Researcher: Which surface of the target does this antibody Fv cover?

Modeller: A largely helical, acid-rich patch, including a connecting loop, on a MarR-family DNA-binding transcriptional regulator. All structures and binding effects here are computed, not measured.

Researcher: The target sequence is: MNVNNSLSRRVGHITKCTQQHMDTALKPLELSSGSYPFILTLSDEEGINLEKLSRRIHVDKAMSTRTIQKLILLGYIKKLPDSKDQRACKLYLTDKAKEAVPVIRKALYDWIDQITVDIPEDKLEELYGMLDTILARAEEK

The starting Fv is: VH: QVQLVQSGAEVKKPGASVKVSCKAFGYTSNKYAIHWVRQAPGQGLEWVGWIAMSSGKTKYAQKFQGRVTMTRDTSISTAYMELSRLRSDDTAVYYCARLIGRGEPGALSVWGQGTMVTVSS VL: DIQMTQSPSSVSASVGDRVTIACRASQDVSESLNWYQQRPGKAPQLLIYAADILQSGVPSRFSGSGSGTDFTLTINSLQPEDFATYYCQQGDSYPLTFGGGTKLEIK

Predicted structure:
């Protein structure tokens, strides 16, 4: 590993560590790093179909189908028919999922606080600004 | 135990200055900023600014720019807010506060007890 | 500056009632919306942060919801100790800004 991969390596490794933390933290809820993003995305906009959900999460439709089926079995997600298209379904959170949302987000915030404990608050603000600039460029592609 | 303890009440004349202190206990104060929020009698909350304890970097609400100065003394884990050219409408309780986590999610979880500053002729 | 509009400005309710307080941001603050309780003569206390996360030690009868610009605080089964003023506050960008407050009076 060398200087020309330093950003992508650091971001990728932080992401992996975050996923491992979330897998552990959400185990009592039977959720994982592969499943909780579906709940959070639906929390932002219920009543979307599987294709729209897959695009927002950047997960292929086959993987999304499997994950949604598991979340339905666990009682987190429900399907309702689209009144305008009988072959389509809209996805909604159950009350169980709505109660889980703050638990999921607290687990993430606690993790971020833990891994940034040694960085002064003003330096974190600067870092976030630089990451936003990088992200905006990445999203243009 | 995480705690912020402020200096006592002040009575000032218009045109004077006031300096309020806020001492931090029970955490690594040089990793956090100290925020200042004021509340006029019977009114809501108004953010004044913050100071980074490690660097001394400050940010002030535009309304206070030019009249407020925030400083700190890291050796005693203490932040200060000085407001100059006081007016009667600066009469308020001044709180210091700290975020729940450093820089996210912008929530003030630890508050000082408040310092009443009264400006009267 | 992000303006925070809070409604109602006051509400009277009985013990056991459900109370809902609304907060609207003038622009998208995502989930960076916090709720405080302030008793007379006391400093504000954080109740809920990041729209819907209960602060440690806060009773489960308190809940928050919303994202973007529209947020609510709900108190289920109102208790005598909930008699206070409630403020919302956005933490998305500086300056941090607060709603005008909602005074909750118990009948």

Numbering runs sequentially along each chain, without an antibody scheme. What happens with methionine in place of heavy-chain Ala33 and phenylalanine in place of light-chain Ser32?

Modeller: This variant ranks far higher and becomes the reference, the design that subsequent mutations build on and are compared with. Methionine keeps alanine's backbone hydrogen bond and packing with target Glu121 and also reaches Asp122. Phenylalanine grazes target Tyr109, where serine had no lasting contact. Heavy-chain Arg98 also gains a salt bridge to Glu121. Fuller packing may help, but neither mutation can be credited alone.

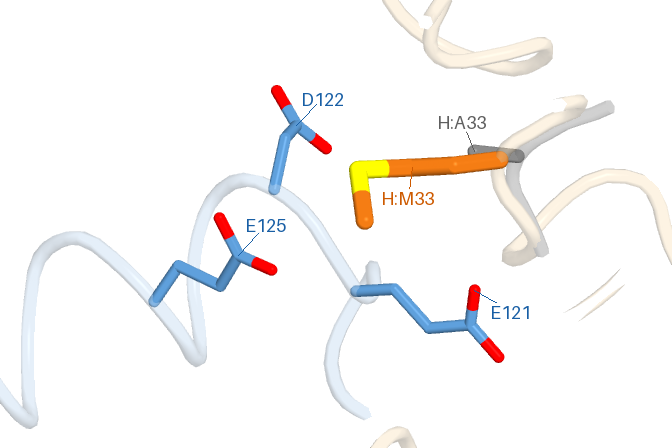
Methionine in place of heavy-chain Ala33 near target Glu121, Asp122 and Glu125, with the old side chain gray, the new orange and target residues blue. Throughout, dashed lines are the polar contacts of just the one model drawn; the discussion ignores those that don't recur across predictions.

Researcher: What about phenylalanine in place of heavy-chain Arg102 and tyrosine in place of light-chain Asp52?

Modeller: The pair ranks far lower. In the reference, Arg102 forms a salt bridge with target Glu121 and hydrogen bonds to the backbone of Thr116 and Ile119, while Asp52 pairs with target Arg105. Neither aromatic replacement preserves the charge, which may matter, but the variant cannot be placed reliably on the target.

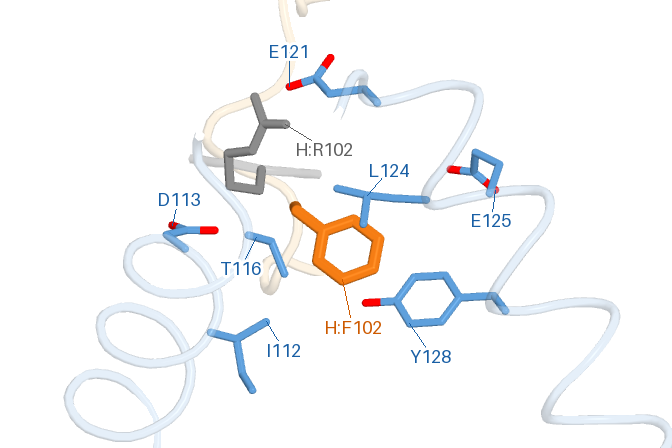
Phenylalanine in place of heavy-chain Arg102, near target Asp113, Thr116 and Glu121.

Researcher: And isoleucine in place of heavy-chain Arg102, with tyrosine in place of light-chain Glu31?

Modeller: That is predicted to be very harmful. Isoleucine keeps the backbone hydrogen bond to target Asp113 and rests against Thr116 and Leu124, but arginine's polar side-chain contacts vanish. Tyrosine lies against target Arg105 and Tyr109, without glutamate's hydrogen bond to the latter. Packing seems a poor substitute for these polar interactions.

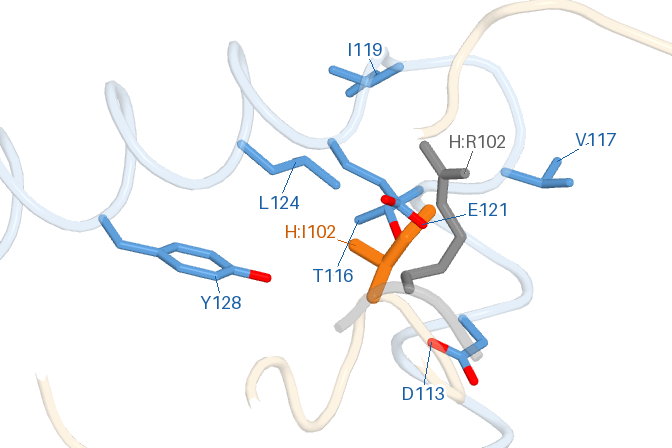
Isoleucine in place of heavy-chain Arg102, near target Asp113, Thr116 and Leu124.

Researcher: How about isoleucine in place of heavy-chain Glu104 and aspartate in place of light-chain Glu31?

Modeller: Together they are predicted to be harmless, ranking about level, so the reference stays. Isoleucine leans on target Tyr109 as glutamate does, suggesting that this contact needs no charge. The shorter aspartate trades a hydrogen bond to Tyr109 for a salt bridge with target Arg105.

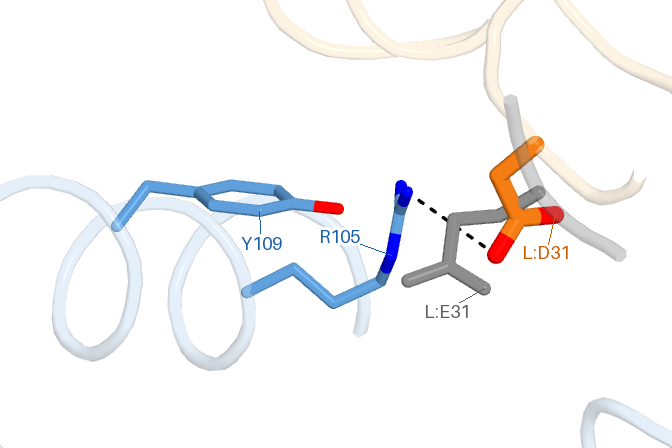
Aspartate in place of light-chain Glu31, beside target Arg105 and Tyr109.

Researcher: Suppose aspartate in place of light-chain Glu31 comes with alanine in place of heavy-chain Arg98.

Modeller: Then the design ranks far lower. Its placement is uncertain, but alanine cannot supply arginine's salt bridge to target Glu121. Since the aspartate is tolerated in the previous pairing, losing arginine is the likelier cause.

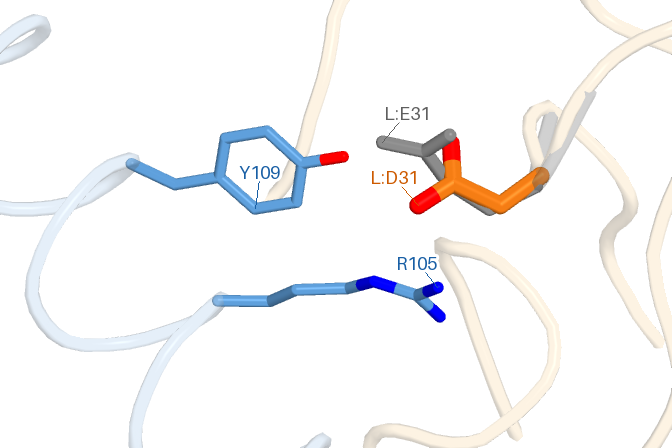
Aspartate in place of light-chain Glu31, overlaid on the reference pose beside target Arg105 and Tyr109.

Researcher: What of isoleucine in place of heavy-chain Lys31 and methionine in place of heavy-chain Ser54?

Modeller: They are predicted to be strongly harmful. Lys31 lies along target Asp118 and Pro120 and shares a backbone hydrogen bond with Glu121, while Ser54 only brushes Pro120 and Asp122. Hydrophobic replacements may suit this acidic stretch poorly, though there is no dependable structure to show it.

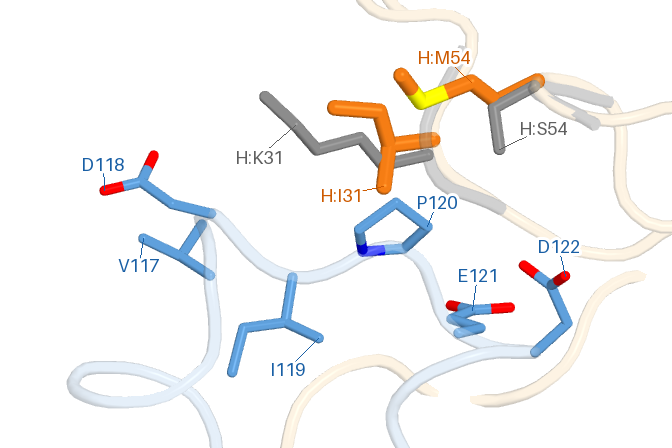
Isoleucine in place of heavy-chain Lys31 and methionine in place of heavy-chain Ser54, overlaid on the reference pose near target Asp118, Pro120 and Asp122.

Researcher: And histidines in place of heavy-chain Ala52 and Ser55?

Modeller: This variant ranks much lower. Both original residues meet target Asp122, alanine by packing and serine through a hydrogen bond. Two rings might crowd that spot, but their contacts cannot be predicted with confidence.

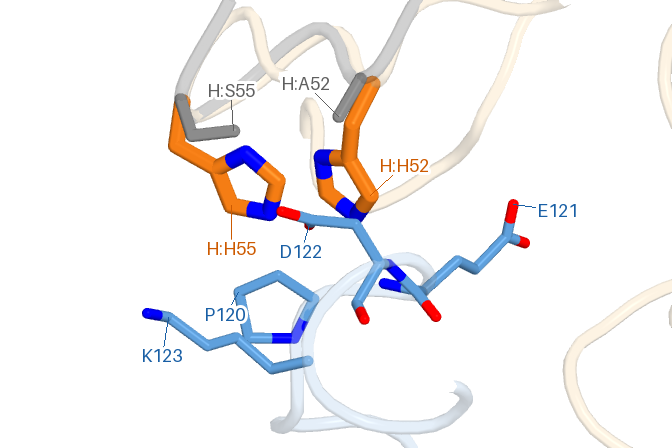
Histidines in place of heavy-chain Ala52 and Ser55, overlaid on the reference pose near target Pro120, Asp122 and Lys123.

Researcher: What follows from serine in place of heavy-chain Arg98 and arginine in place of light-chain Tyr49?

Modeller: A far lower rank, with no trustworthy pose. Tyr49, a framework residue, only skims target Lys106, and arginine there could repel it. Serine also gives up the charge that pairs with target Glu121. Both variants lacking Arg98 fare badly, although neither isolates it.

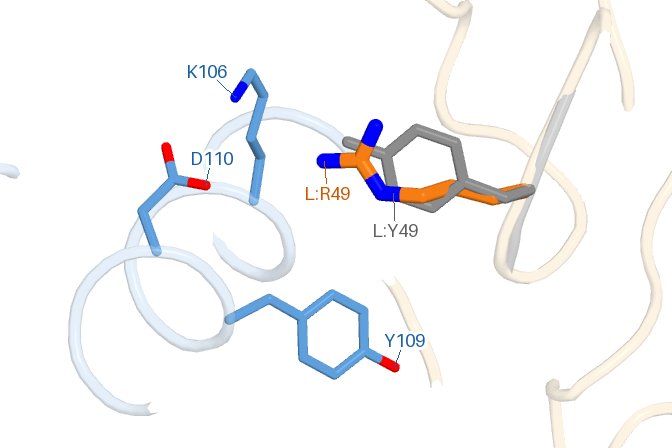
Arginine in place of light-chain Tyr49, overlaid on the reference pose near target Lys106, Tyr109 and Asp110.

Researcher: How does proline in place of heavy-chain Lys31 fare?

Modeller: It is predicted to be very harmful. The packing against target Asp118 and Pro120 disappears, as does the backbone hydrogen bond with Glu121. Heavy-chain Arg102 loses its salt bridge too. Proline's constrained backbone may change how the loop sits.

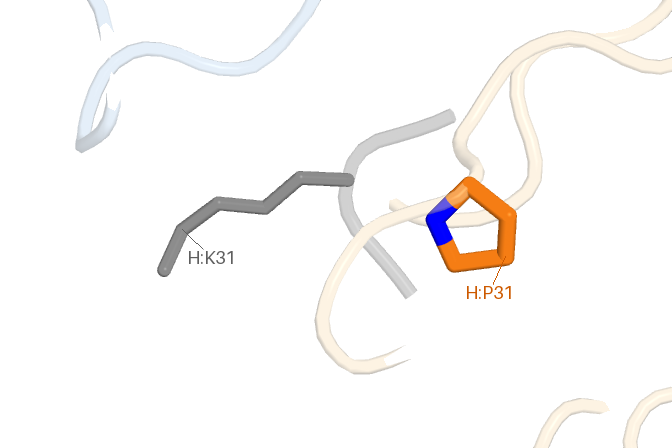
Proline in place of heavy-chain Lys31, with the reference binder overlaid on the new pose and no target residue near enough to draw.

Researcher: And aspartate in place of heavy-chain Gly101?

Modeller: It ranks far lower. Glycine lightly touches target Asp113 and Glu121, so an added carboxylate plausibly brings repulsion or crowding. The variant's own arrangement is too uncertain to tell.

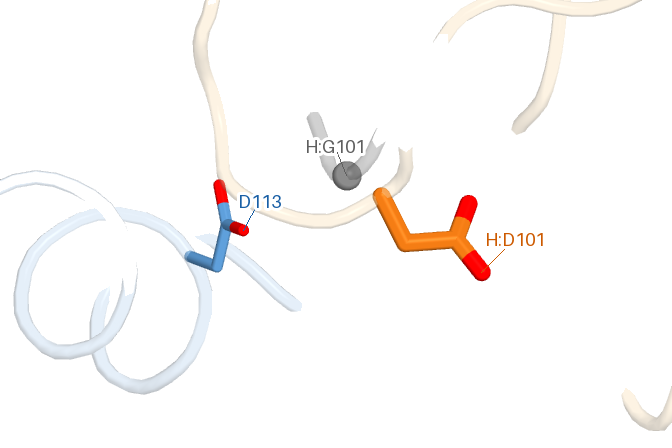
Aspartate in place of heavy-chain Gly101, overlaid on the reference pose beside target Asp113.

Researcher: What about lysine in place of heavy-chain Arg102, with tyrosine in place of light-chain Glu31?

Modeller: That ranks lower. Lysine hydrogen-bonds to the backbone of target Thr116, Val117 and Ile119, but Glu121 loses its salt bridges to both this position and heavy-chain Arg98. Tyrosine keeps the contact with target Arg105 but not the hydrogen bond to Tyr109. The drop is smaller than with isoleucine alongside the same tyrosine, suggesting that a positive hydrogen-bond donor partly replaces arginine.

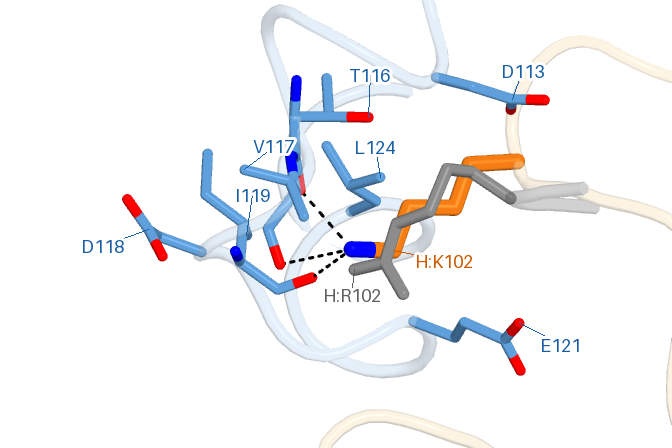
Lysine in place of heavy-chain Arg102, near target Thr116, Val117, Ile119 and Glu121.

Researcher: And serine in place of light-chain Asp52?

Modeller: This mutation is predicted to be helpful and joins the reference. Serine still sits against target Pro102 but gives up the salt bridge with Arg105. The contacts do not explain the gain.

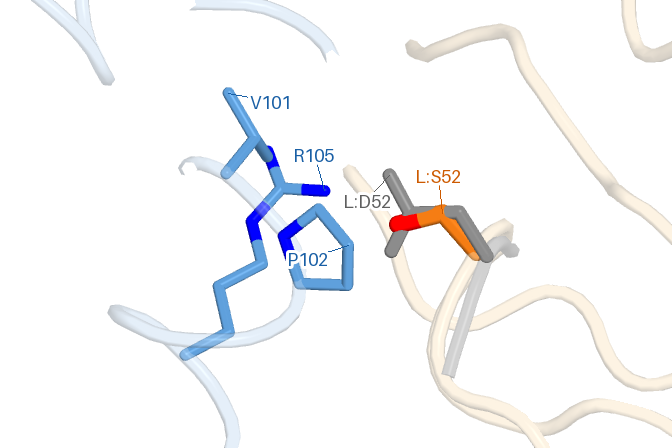
Serine in place of light-chain Asp52, near target Val101, Pro102 and Arg105.

Researcher: What does leucine in place of heavy-chain Ser55 do?

Modeller: The variant ranks far lower. Serine's hydrogen bond to target Asp122 is lost, and leucine finds no stable contact. A small hydroxyl-bearing side chain appears better suited to that carboxylate.

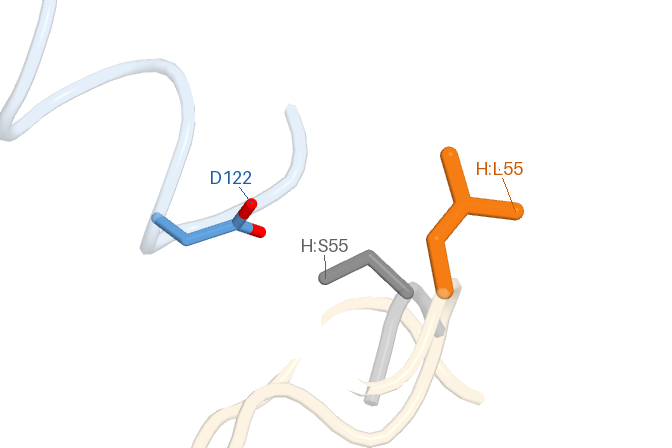
Leucine in place of heavy-chain Ser55, near target Asp122.

Researcher: How about aspartate in place of heavy-chain Ser29 and lysine in place of heavy-chain Gly106?

Modeller: The pair ranks higher and becomes the reference. Neither original residue holds a target contact, nor does the aspartate, but lysine forms a salt bridge with target Glu125. Light-chain Tyr94 loses its hydrogen bond to that glutamate, while light-chain Phe32 settles against target Tyr109. The new charge pair is a plausible explanation, though the mutations are not separated.

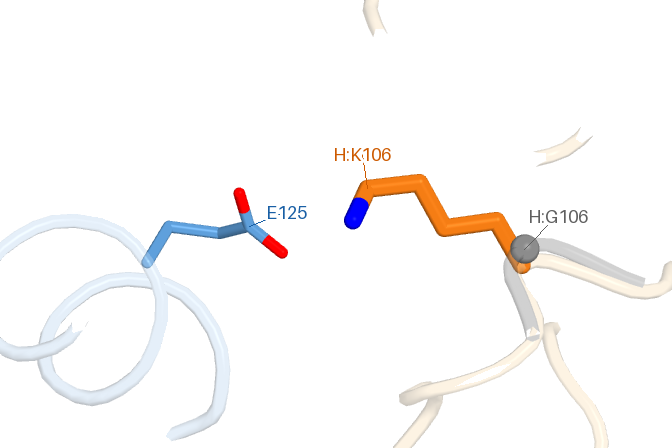
Lysine in place of heavy-chain Gly106, beside target Glu125.

Researcher: Which design ranks highest overall?

Modeller: That one, far above the start. It carries heavy-chain Asp29, Met33 and Lys106 with light-chain Phe32 and Ser52, and its interface is predicted with confidence.

Its sequence is: VH: QVQLVQSGAEVKKPGASVKVSCKAFGYTDNKYMIHWVRQAPGQGLEWVGWIAMSSGKTKYAQKFQGRVTMTRDTSISTAYMELSRLRSDDTAVYYCARLIGRGEPKALSVWGQGTMVTVSS VL: DIQMTQSPSSVSASVGDRVTIACRASQDVSEFLNWYQQRPGKAPQLLIYAASILQSGVPSRFSGSGSGTDFTLTINSLQPEDFATYYCQQGDSYPLTFGGGTKLEIK

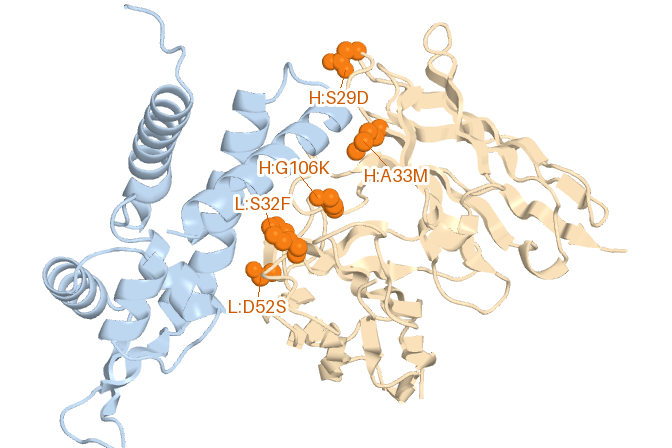
The final complex, with the target pale blue, the binder pale orange and side chains that differ from the start as orange spheres.

Researcher: So what does this target want from a binder?

Modeller: The predictions favor positive charges and hydrogen-bond donors facing its acidic stretch. Heavy-chain Arg102 engages the target loop backbone and Glu121, while heavy-chain Lys31, Lys106 and Lys57 meet target Asp118, Glu125 and Glu126, respectively. Heavy-chain Arg98 seems worth keeping, although its salt bridge is absent from the final interface.

Around target Asp122, they favor small, polar heavy-chain Ser55, with packing from heavy-chain Met33, Trp50 and Ala52. Target Tyr109 takes largely nonpolar neighbors, including light-chain Phe32, Ala50 and Ile53, and serine is preferred to aspartate at light-chain position 52.

On the heavy chain, they argue against proline at 31, bulk at 55, an acid at 101 and replacing arginine at 102.